The target is a DUF2190 family protein from Moraxellaceae, possibly a single domain of it. Its site spans strands and loops, mixing acidic side chains with nonpolar patches. The binder is a nanobody, numbered sequentially along its chain. All structures and binding outcomes here are computed predictions, not laboratory measurements.

Target sequence: MANTTKSAIVAVTMLAMSELIGNRFVSAKGKQATADDPIFGIVPVDAKQGESVAVEILGVGIVESGGAIERGDKVGSDAQGCAVKSETGQFIALSSASGANEPVKVLLR

Starting nanobody: QVQLVESGGGLVQPGRSLRLSCAASGYINKNSKMAWYRQAPGKQRELVASIFGSEYINYADSVKGRFTISRDNGKNTVYLQMNSLKPEDTAVYYCNVNSKDYWGQGTQVTVSS

Here is the predicted structure of the unmutated complex.
């Protein structure tokens, strides 16, 4: 498989409803995503509550892993907004992580 | 188990440059996220620049084009080259690893005539 770089095609501005940590998932409510949240997108940089932040919603984004992930895995959010392998995950991993705290390329549809 | 030590701060005139270094002791995954944050008096700590792995770099809007983050995994060190310094860059600069997990004690940067 060819090595891909980050290539977000669409980002939208969202009001941060909580502190957001960059390279993690954000929910449609504007808060850092948790395991049960529908994921709105990826925030590429930190945001404070009340700030406007660009959220990547389509394309290839970079998410911090919460555990081991293989290319091709379905991924969703863990409790801290990090990408984890999930059989019901919204997105597909385009790269691997050997454990937590690593970058994973994620296809946002 | 990871200790971070910043260096390179000081007092400089506006328009000058400084280079901050952060040496880590202990193991740092070369794919991890390393970052510089800053905190000015009376302000909340804010992200300045981050480098995630070797190629995923982000900057705060206020420093884009003036600051450059880089890392040397062989020396377990992250750098912040700060050019065209302004008085509003005055702050304590903190090194951070794995988002919010590990912090250094900070190094003071003062930009003043």
């Amino acid at each position: 498989m060819a090595n891909t770089t980050k290539s977000a095609i669409v980002a939208v501005t969202m009001l941060a409803m909580s502190e957001l940590i960059g390279n993690r998932f954000v929910s449609a409510k504007g808060k850092q995503a948790t395991a049960d949240d529908p994921i709105f997108g990826i925030v590429p940089v930190d945001a404070k509550q009340g700030e406007s932040v660009a959220v990547e919603i389509l394309g290839v984004g970079i998410v911090e892993s919460g555990g081991a992930i293989e290319r091709g895995d379905k991924v969703g959010s863990d409790a801290q907004g990090c990408a984890v392998k999930s059989e019901t995950g919204q997105f597909i991993a385009l790269s691997s992580a050997s454990g937590a705290n690593e970058p994973v390329k994620v296809l946002l549809r | 188990q990871v200790q971070l030590v910043e260096s390179g701060g000081g007092l400089v005139q506006p328009g000058r440059s400084l280079r901050l270094s952060c040496a880590a002791s202990g193991y740092i995954n070369k794919n991890s996220k390393m970052a510089w944050y800053r905190q000015a008096p009376g302000k909340q700590r804010e992200l300045v620049a981050s480098i995630f792995g070797s190629e995923y770099i982000n900057y705060a809007d206020s420093v884009k084009g003036r600051f450059t983050i880089s890392r040397d995994n062989g020396k377990n060190t992250v750098y912040l080259q700060m050019n065209s310094l302004k008085p509003e860059d005055t702050a304590v600069y903190y090194c951070n690893v794995n988002s919010k997990d590990y912090w250094g004690q900070g190094t003071q940067v003062t930009v003043s005539s």

Each trial edits the reference, the best design so far, and is compared with it. Residues belong to the binder unless marked as the target's.

Would N31K in CDR1, together with Y59F in CDR2, strengthen the binder's grip?

Prediction: Yes, binding strengthens, and both edits enter the reference. K31 rests against target E102, as asparagine did, while position 59 has no lasting contact before or after. A positive charge may suit that acidic neighbor, but neither edit can be credited separately.

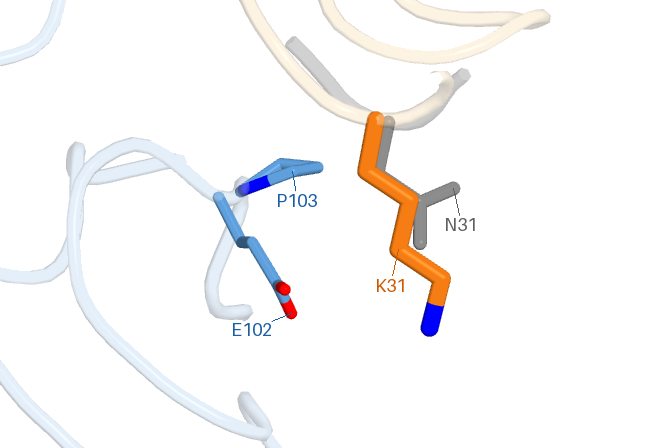
N31K near target E102 and P103, with the old side chain gray, the new one orange and target residues blue. Only one of the repeated predictions is pictured each time, with dashes for its possible hydrogen bonds; only those that persist from model to model count as bonds in the text.

Does N58R in CDR2 make a stronger binder than the reference, or a weaker one?

Prediction: Neither; it binds about equally and is not kept. Arginine still touches target V45 but gives up asparagine's hydrogen bond to the backbone of target P44. Framework residues Y37 and L47 stop packing against target D46, while N29 gains a backbone hydrogen bond at target A100, perhaps compensating.

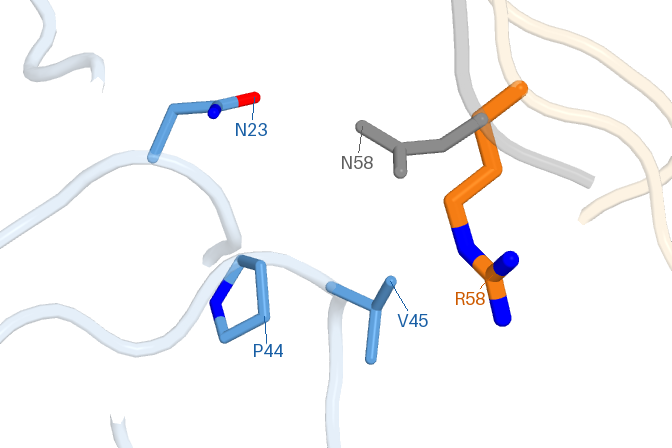
N58R beside target N23, P44 and V45.

True or false: with N29S in CDR1, the binder holds the target less well?

Prediction: False; it binds about as well, and the reference stands. Asparagine hydrogen-bonds to target E102, whereas the shorter serine only grazes it. N58 also loses its bond to target P44, so both bonds seem dispensable here.

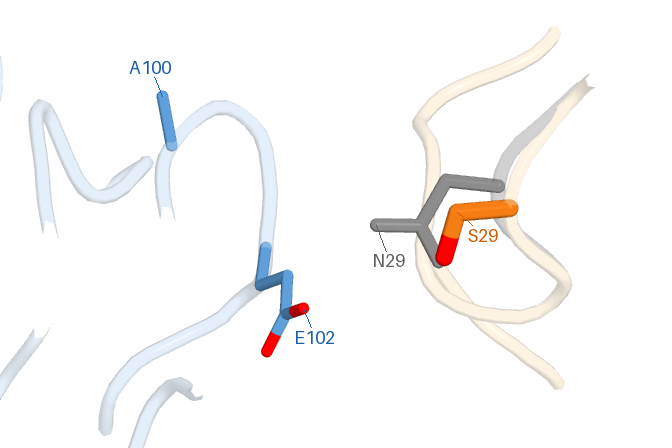
N29S with target A100 and E102.

Should we expect Y56I and N58E in CDR2, plus S99R in CDR3, to keep, gain or lose binding?

Prediction: A large loss is likely. I56 preserves tyrosine's contacts with target I62 and P103, but E58 drops the bond to target P44. R99 trades serine's hydrogen bond with target E64 for salt bridges to target E19 and D46, while Y37 lets go of target D46 and framework Q44 of target K48. New salt bridges evidently need not mean a better interface.

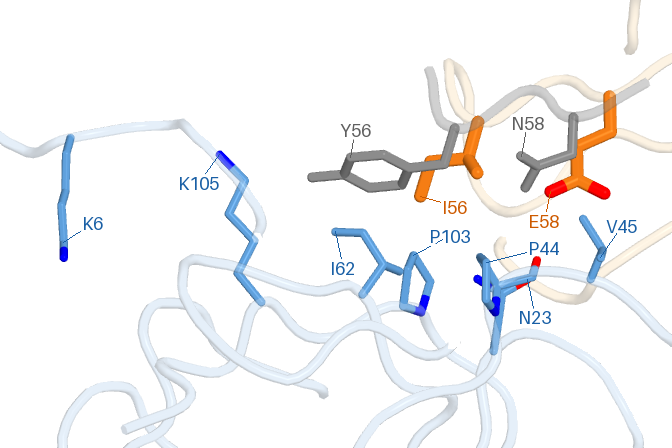
Y56I and N58E among target P44, V45, I62 and P103.

Do N29S and N58R, combined with I57P in CDR2, affect binding?

Prediction: They seem to: binding improves, and all three are carried forward. S29 retains the hydrogen bond to target E102, and R58 lies against target P44 instead of bonding to its backbone. L47 gains contact with target V45, and Y56 with target K105. Position 57 makes no persistent contact either way. Since the other two edits were neutral alone, proline may help by stiffening the loop, or the combination may be responsible.

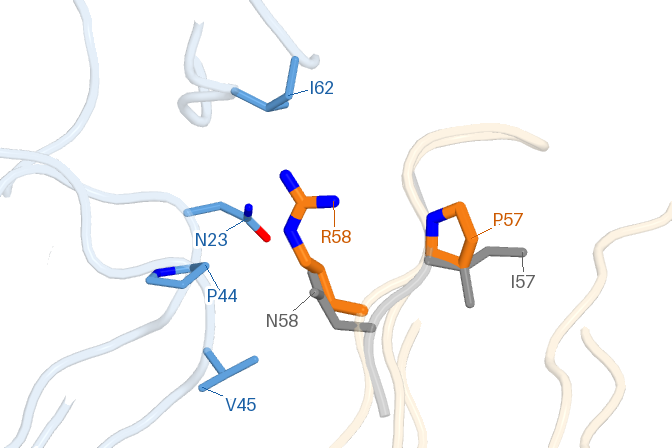
N58R and I57P near target N23, P44, V45 and I62.

Would F52Q in CDR2 tighten the binder's hold?

Prediction: No, it weakens the hold greatly, and no reliable binding arrangement emerges. The phenylalanine ring sits against target N23, I62, E64, E102 and P103. Polar, flexible glutamine presumably cannot replace that broad nonpolar face.

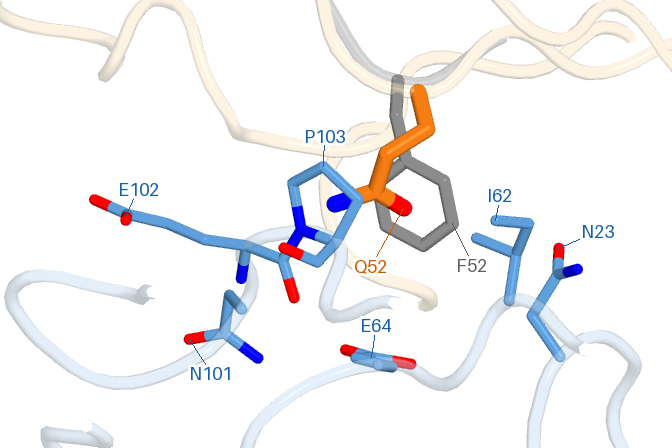
F52Q laid onto the earlier design's pose, with target N23, I62, E64 and P103.

Which describes the K100R variant in CDR3: a stronger binder or a weaker one?

Prediction: A stronger one, and it becomes the reference. Lysine forms a salt bridge with target E19. Arginine keeps it, adds another with target D46 and leans on target I21, although Y56 leaves target K105. Arginine's longer reach and broad charged tip probably let it serve both acids.

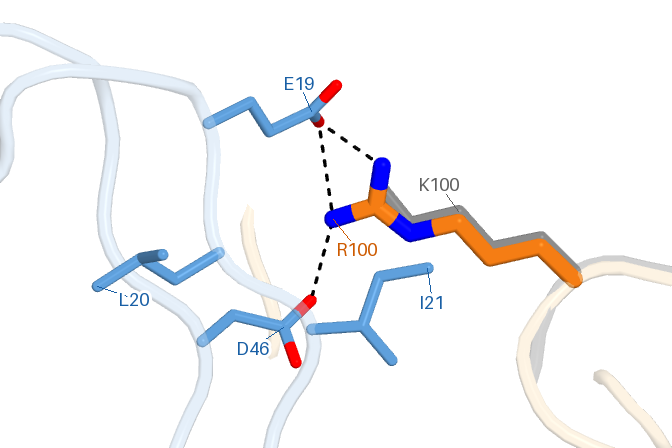
K100R with target E19, I21 and D46.

True or false: with R100P, the binder no longer binds as well as the reference?

Prediction: True, it binds far less well and cannot be placed confidently on the target. Proline lacks the charge and length to bridge target E19 and D46, and may also distort CDR3.

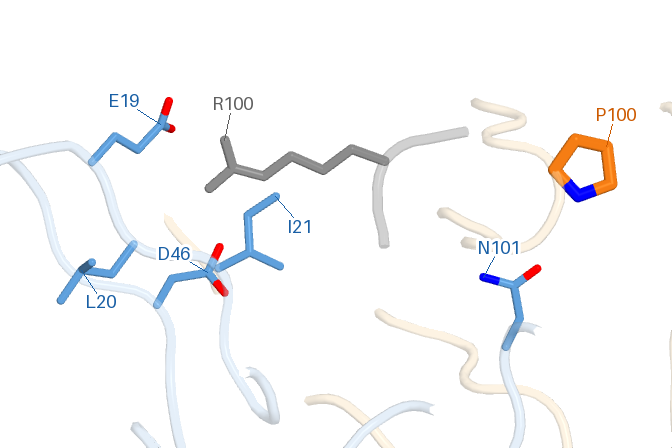
R100P overlaid on the earlier design's pose, near target E19, I21 and D46.

Is a variant with Y56K, plus N98L and S99D in CDR3, expected to keep, gain or lose binding?

Prediction: It likely loses a great deal, and its position becomes uncertain. In the reference, Y56 covers target I62 and P103, N98 touches target N101, and S99 bonds to target E64. Aspartate could repel that glutamate, and lysine may suit the nonpolar patch poorly, but their effects cannot be separated.

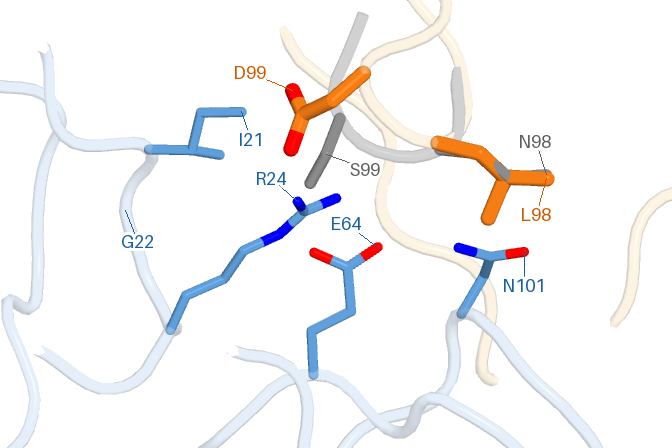
N98L and S99D laid onto the earlier design's pose, near target R24, E64 and N101.

Do R58Y and F59N change how well the binder binds?

Prediction: Apparently so: binding weakens sharply. Position 58 moves its contact from target P44 to V45, position 59 loses a faint touch on target V45, and L47 leaves that valine too. These modest changes do not readily explain so large a drop.

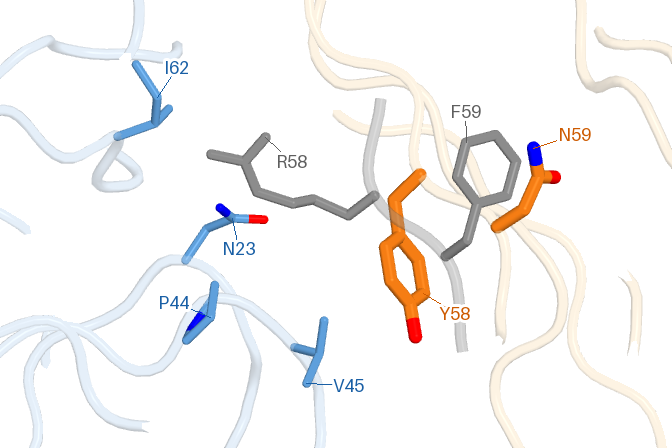
R58Y and F59N beside target P44, V45 and I62.

Would S50R in CDR2, with the reversions R58N and R100K, strengthen the grip?

Prediction: No, the grip is much weaker. Where serine merely brushed target N23, R50 forms a salt bridge with target D46, and N58 recovers its bond to target P44. But K100 only skims target E19, and the hydrogen bonds from S29 and S99 vanish. Losing arginine's double bridge plausibly contributes, given the earlier K100R result.

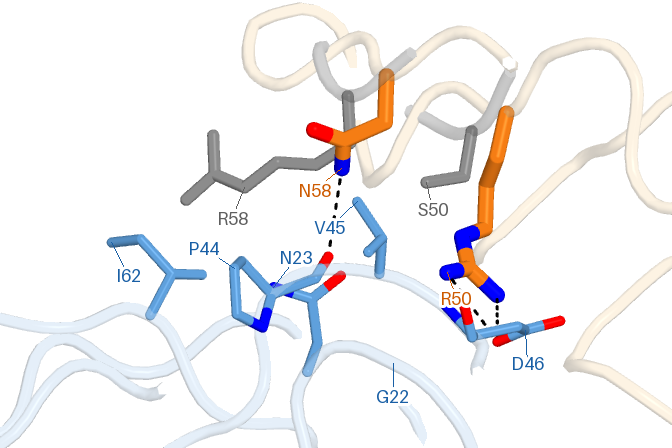
R58N and S50R with target N23, P44, V45 and D46.

With K31F and F52L, is the binder stronger or weaker?

Prediction: Much weaker. F31 keeps lysine's contacts with target E102 and P103, but L52 loses target N23 and I62 while picking up target N101. The binder shifts, breaking hydrogen bonds from K33 in CDR1 to target G22 and from Y37 to target D46. Leucine may be too small to stand in for the ring, though K31F could share the blame.

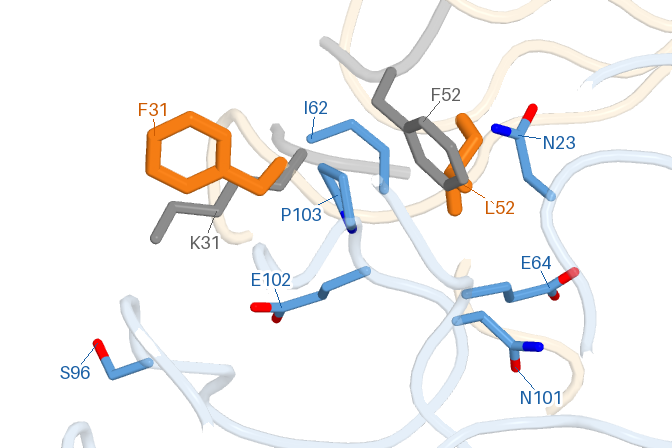
F52L and K31F among target N23, I62, E102 and P103.

True or false: S29G, Y56V and S99E together reduce binding?

Prediction: True, severely, and no dependable pose is found. Glycine removes the hydroxyl that bonds to target E102, valine offers target I62 and P103 less surface, and glutamate replaces target E64's partner with a like charge. Any of these could contribute.

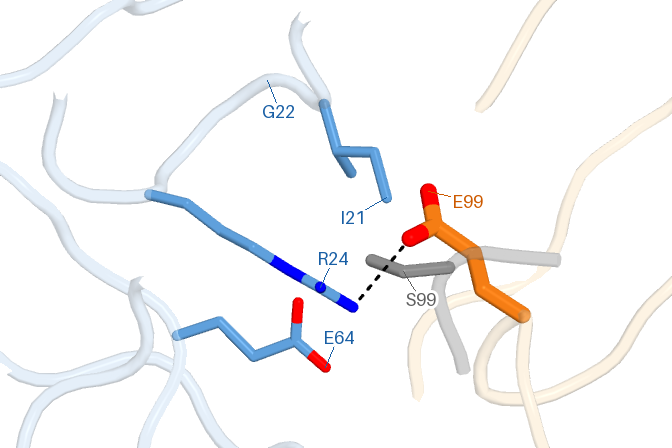
S99E near target G22, R24 and E64.

Should S29D, R58Y and S99F together keep, gain or lose binding?

Prediction: They likely lose much of it. D29 puts a negative charge beside target E102, where serine made a hydrogen bond, and F99 abandons target E64 to touch target N101. Y58 contacts both target P44 and V45, and K31 gains a salt bridge with target E102, but Y37 and L47 no longer pack against target D46. Repulsion and lost contacts may outweigh the additions.

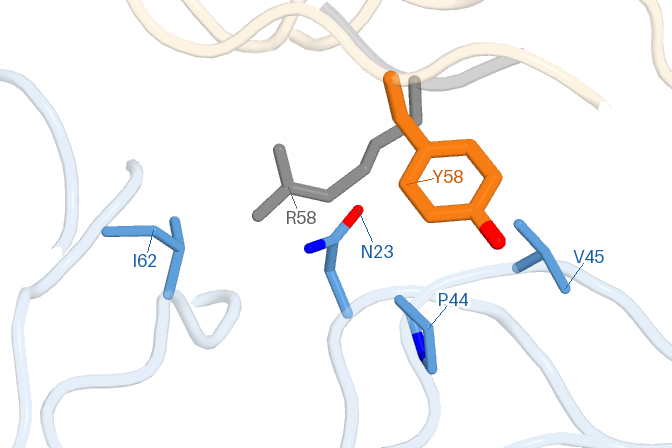
R58Y beside target N23, P44 and V45.

Does pairing F52D with R58E affect binding?

Prediction: It seems to: binding falls steeply, leaving the binder's placement unresolved. The ring at 52 and the arginine against target P44 both give way to acids. As with F52Q, losing the ring may be enough, and nearby target E64 and E102 could repel aspartate.

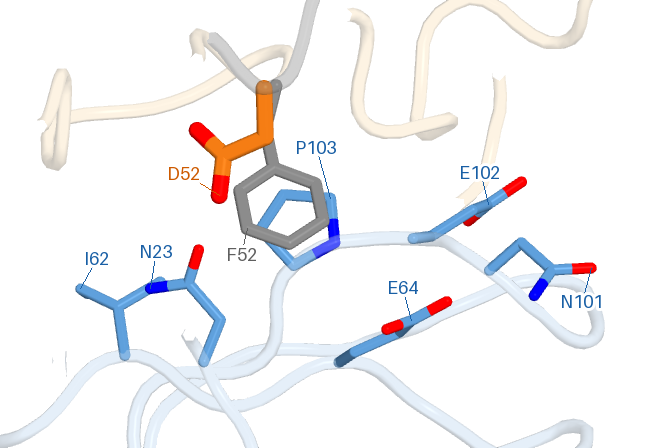
F52D superimposed on the earlier design's pose, with target I62, E64, E102 and P103.

Would R100T strengthen the binder's hold on the target?

Prediction: No, it weakens it considerably. Short, neutral threonine makes no sustained contact, forfeiting target E19, I21 and D46. S29 also loses its bond to target E102, although K31 gains a salt bridge there. Since threonine fails as proline did, the missing arginine is the likely common cause.

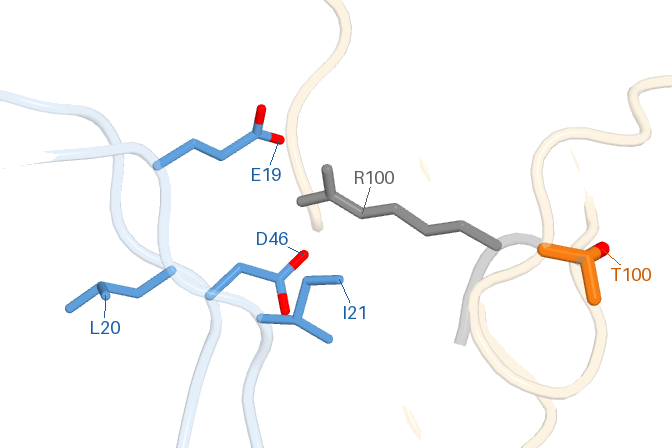
R100T with target E19, I21 and D46.

The best design overall carries N29S, N31K, I57P, N58R, Y59F and K100R. It has a confidently modelled interface and is predicted to bind far better than the starting nanobody.

Final nanobody: QVQLVESGGGLVQPGRSLRLSCAASGYISKKSKMAWYRQAPGKQRELVASIFGSEYPRFADSVKGRFTISRDNGKNTVYLQMNSLKPEDTAVYYCNVNSRDYWGQGTQVTVSS

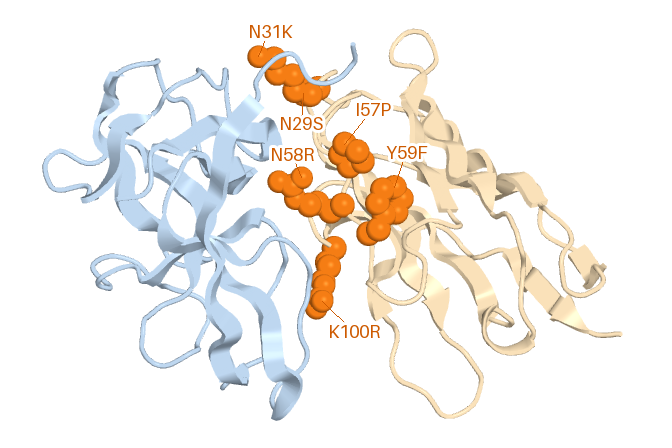
The whole final complex, target pale blue and binder pale orange, with side chains that differ from the start as orange spheres.

What does this target want from a binder?

The predictions most clearly favor phenylalanine at 52, spread over the patch around target I62 and P103, and arginine at 100, bridging target E19 and D46. Around these, the best design keeps hydrogen bonds from K33 to target G22 and N23 and from Y37 to target D46, with L47 against target V45 and D46. Y56 and a small hydrogen-bonding serine at 99, facing target E64, also look worth retaining, though they were only changed alongside other edits. Positions 29 and 58 are more forgiving, accepting asparagine or serine and asparagine or arginine respectively, while K31, P57 and F59 have support only in combination.

The predictions argue against replacing the ring at 52, putting a short or neutral residue at 100, placing acids beside target E64 or E102, and adding salt bridges at the expense of existing contacts.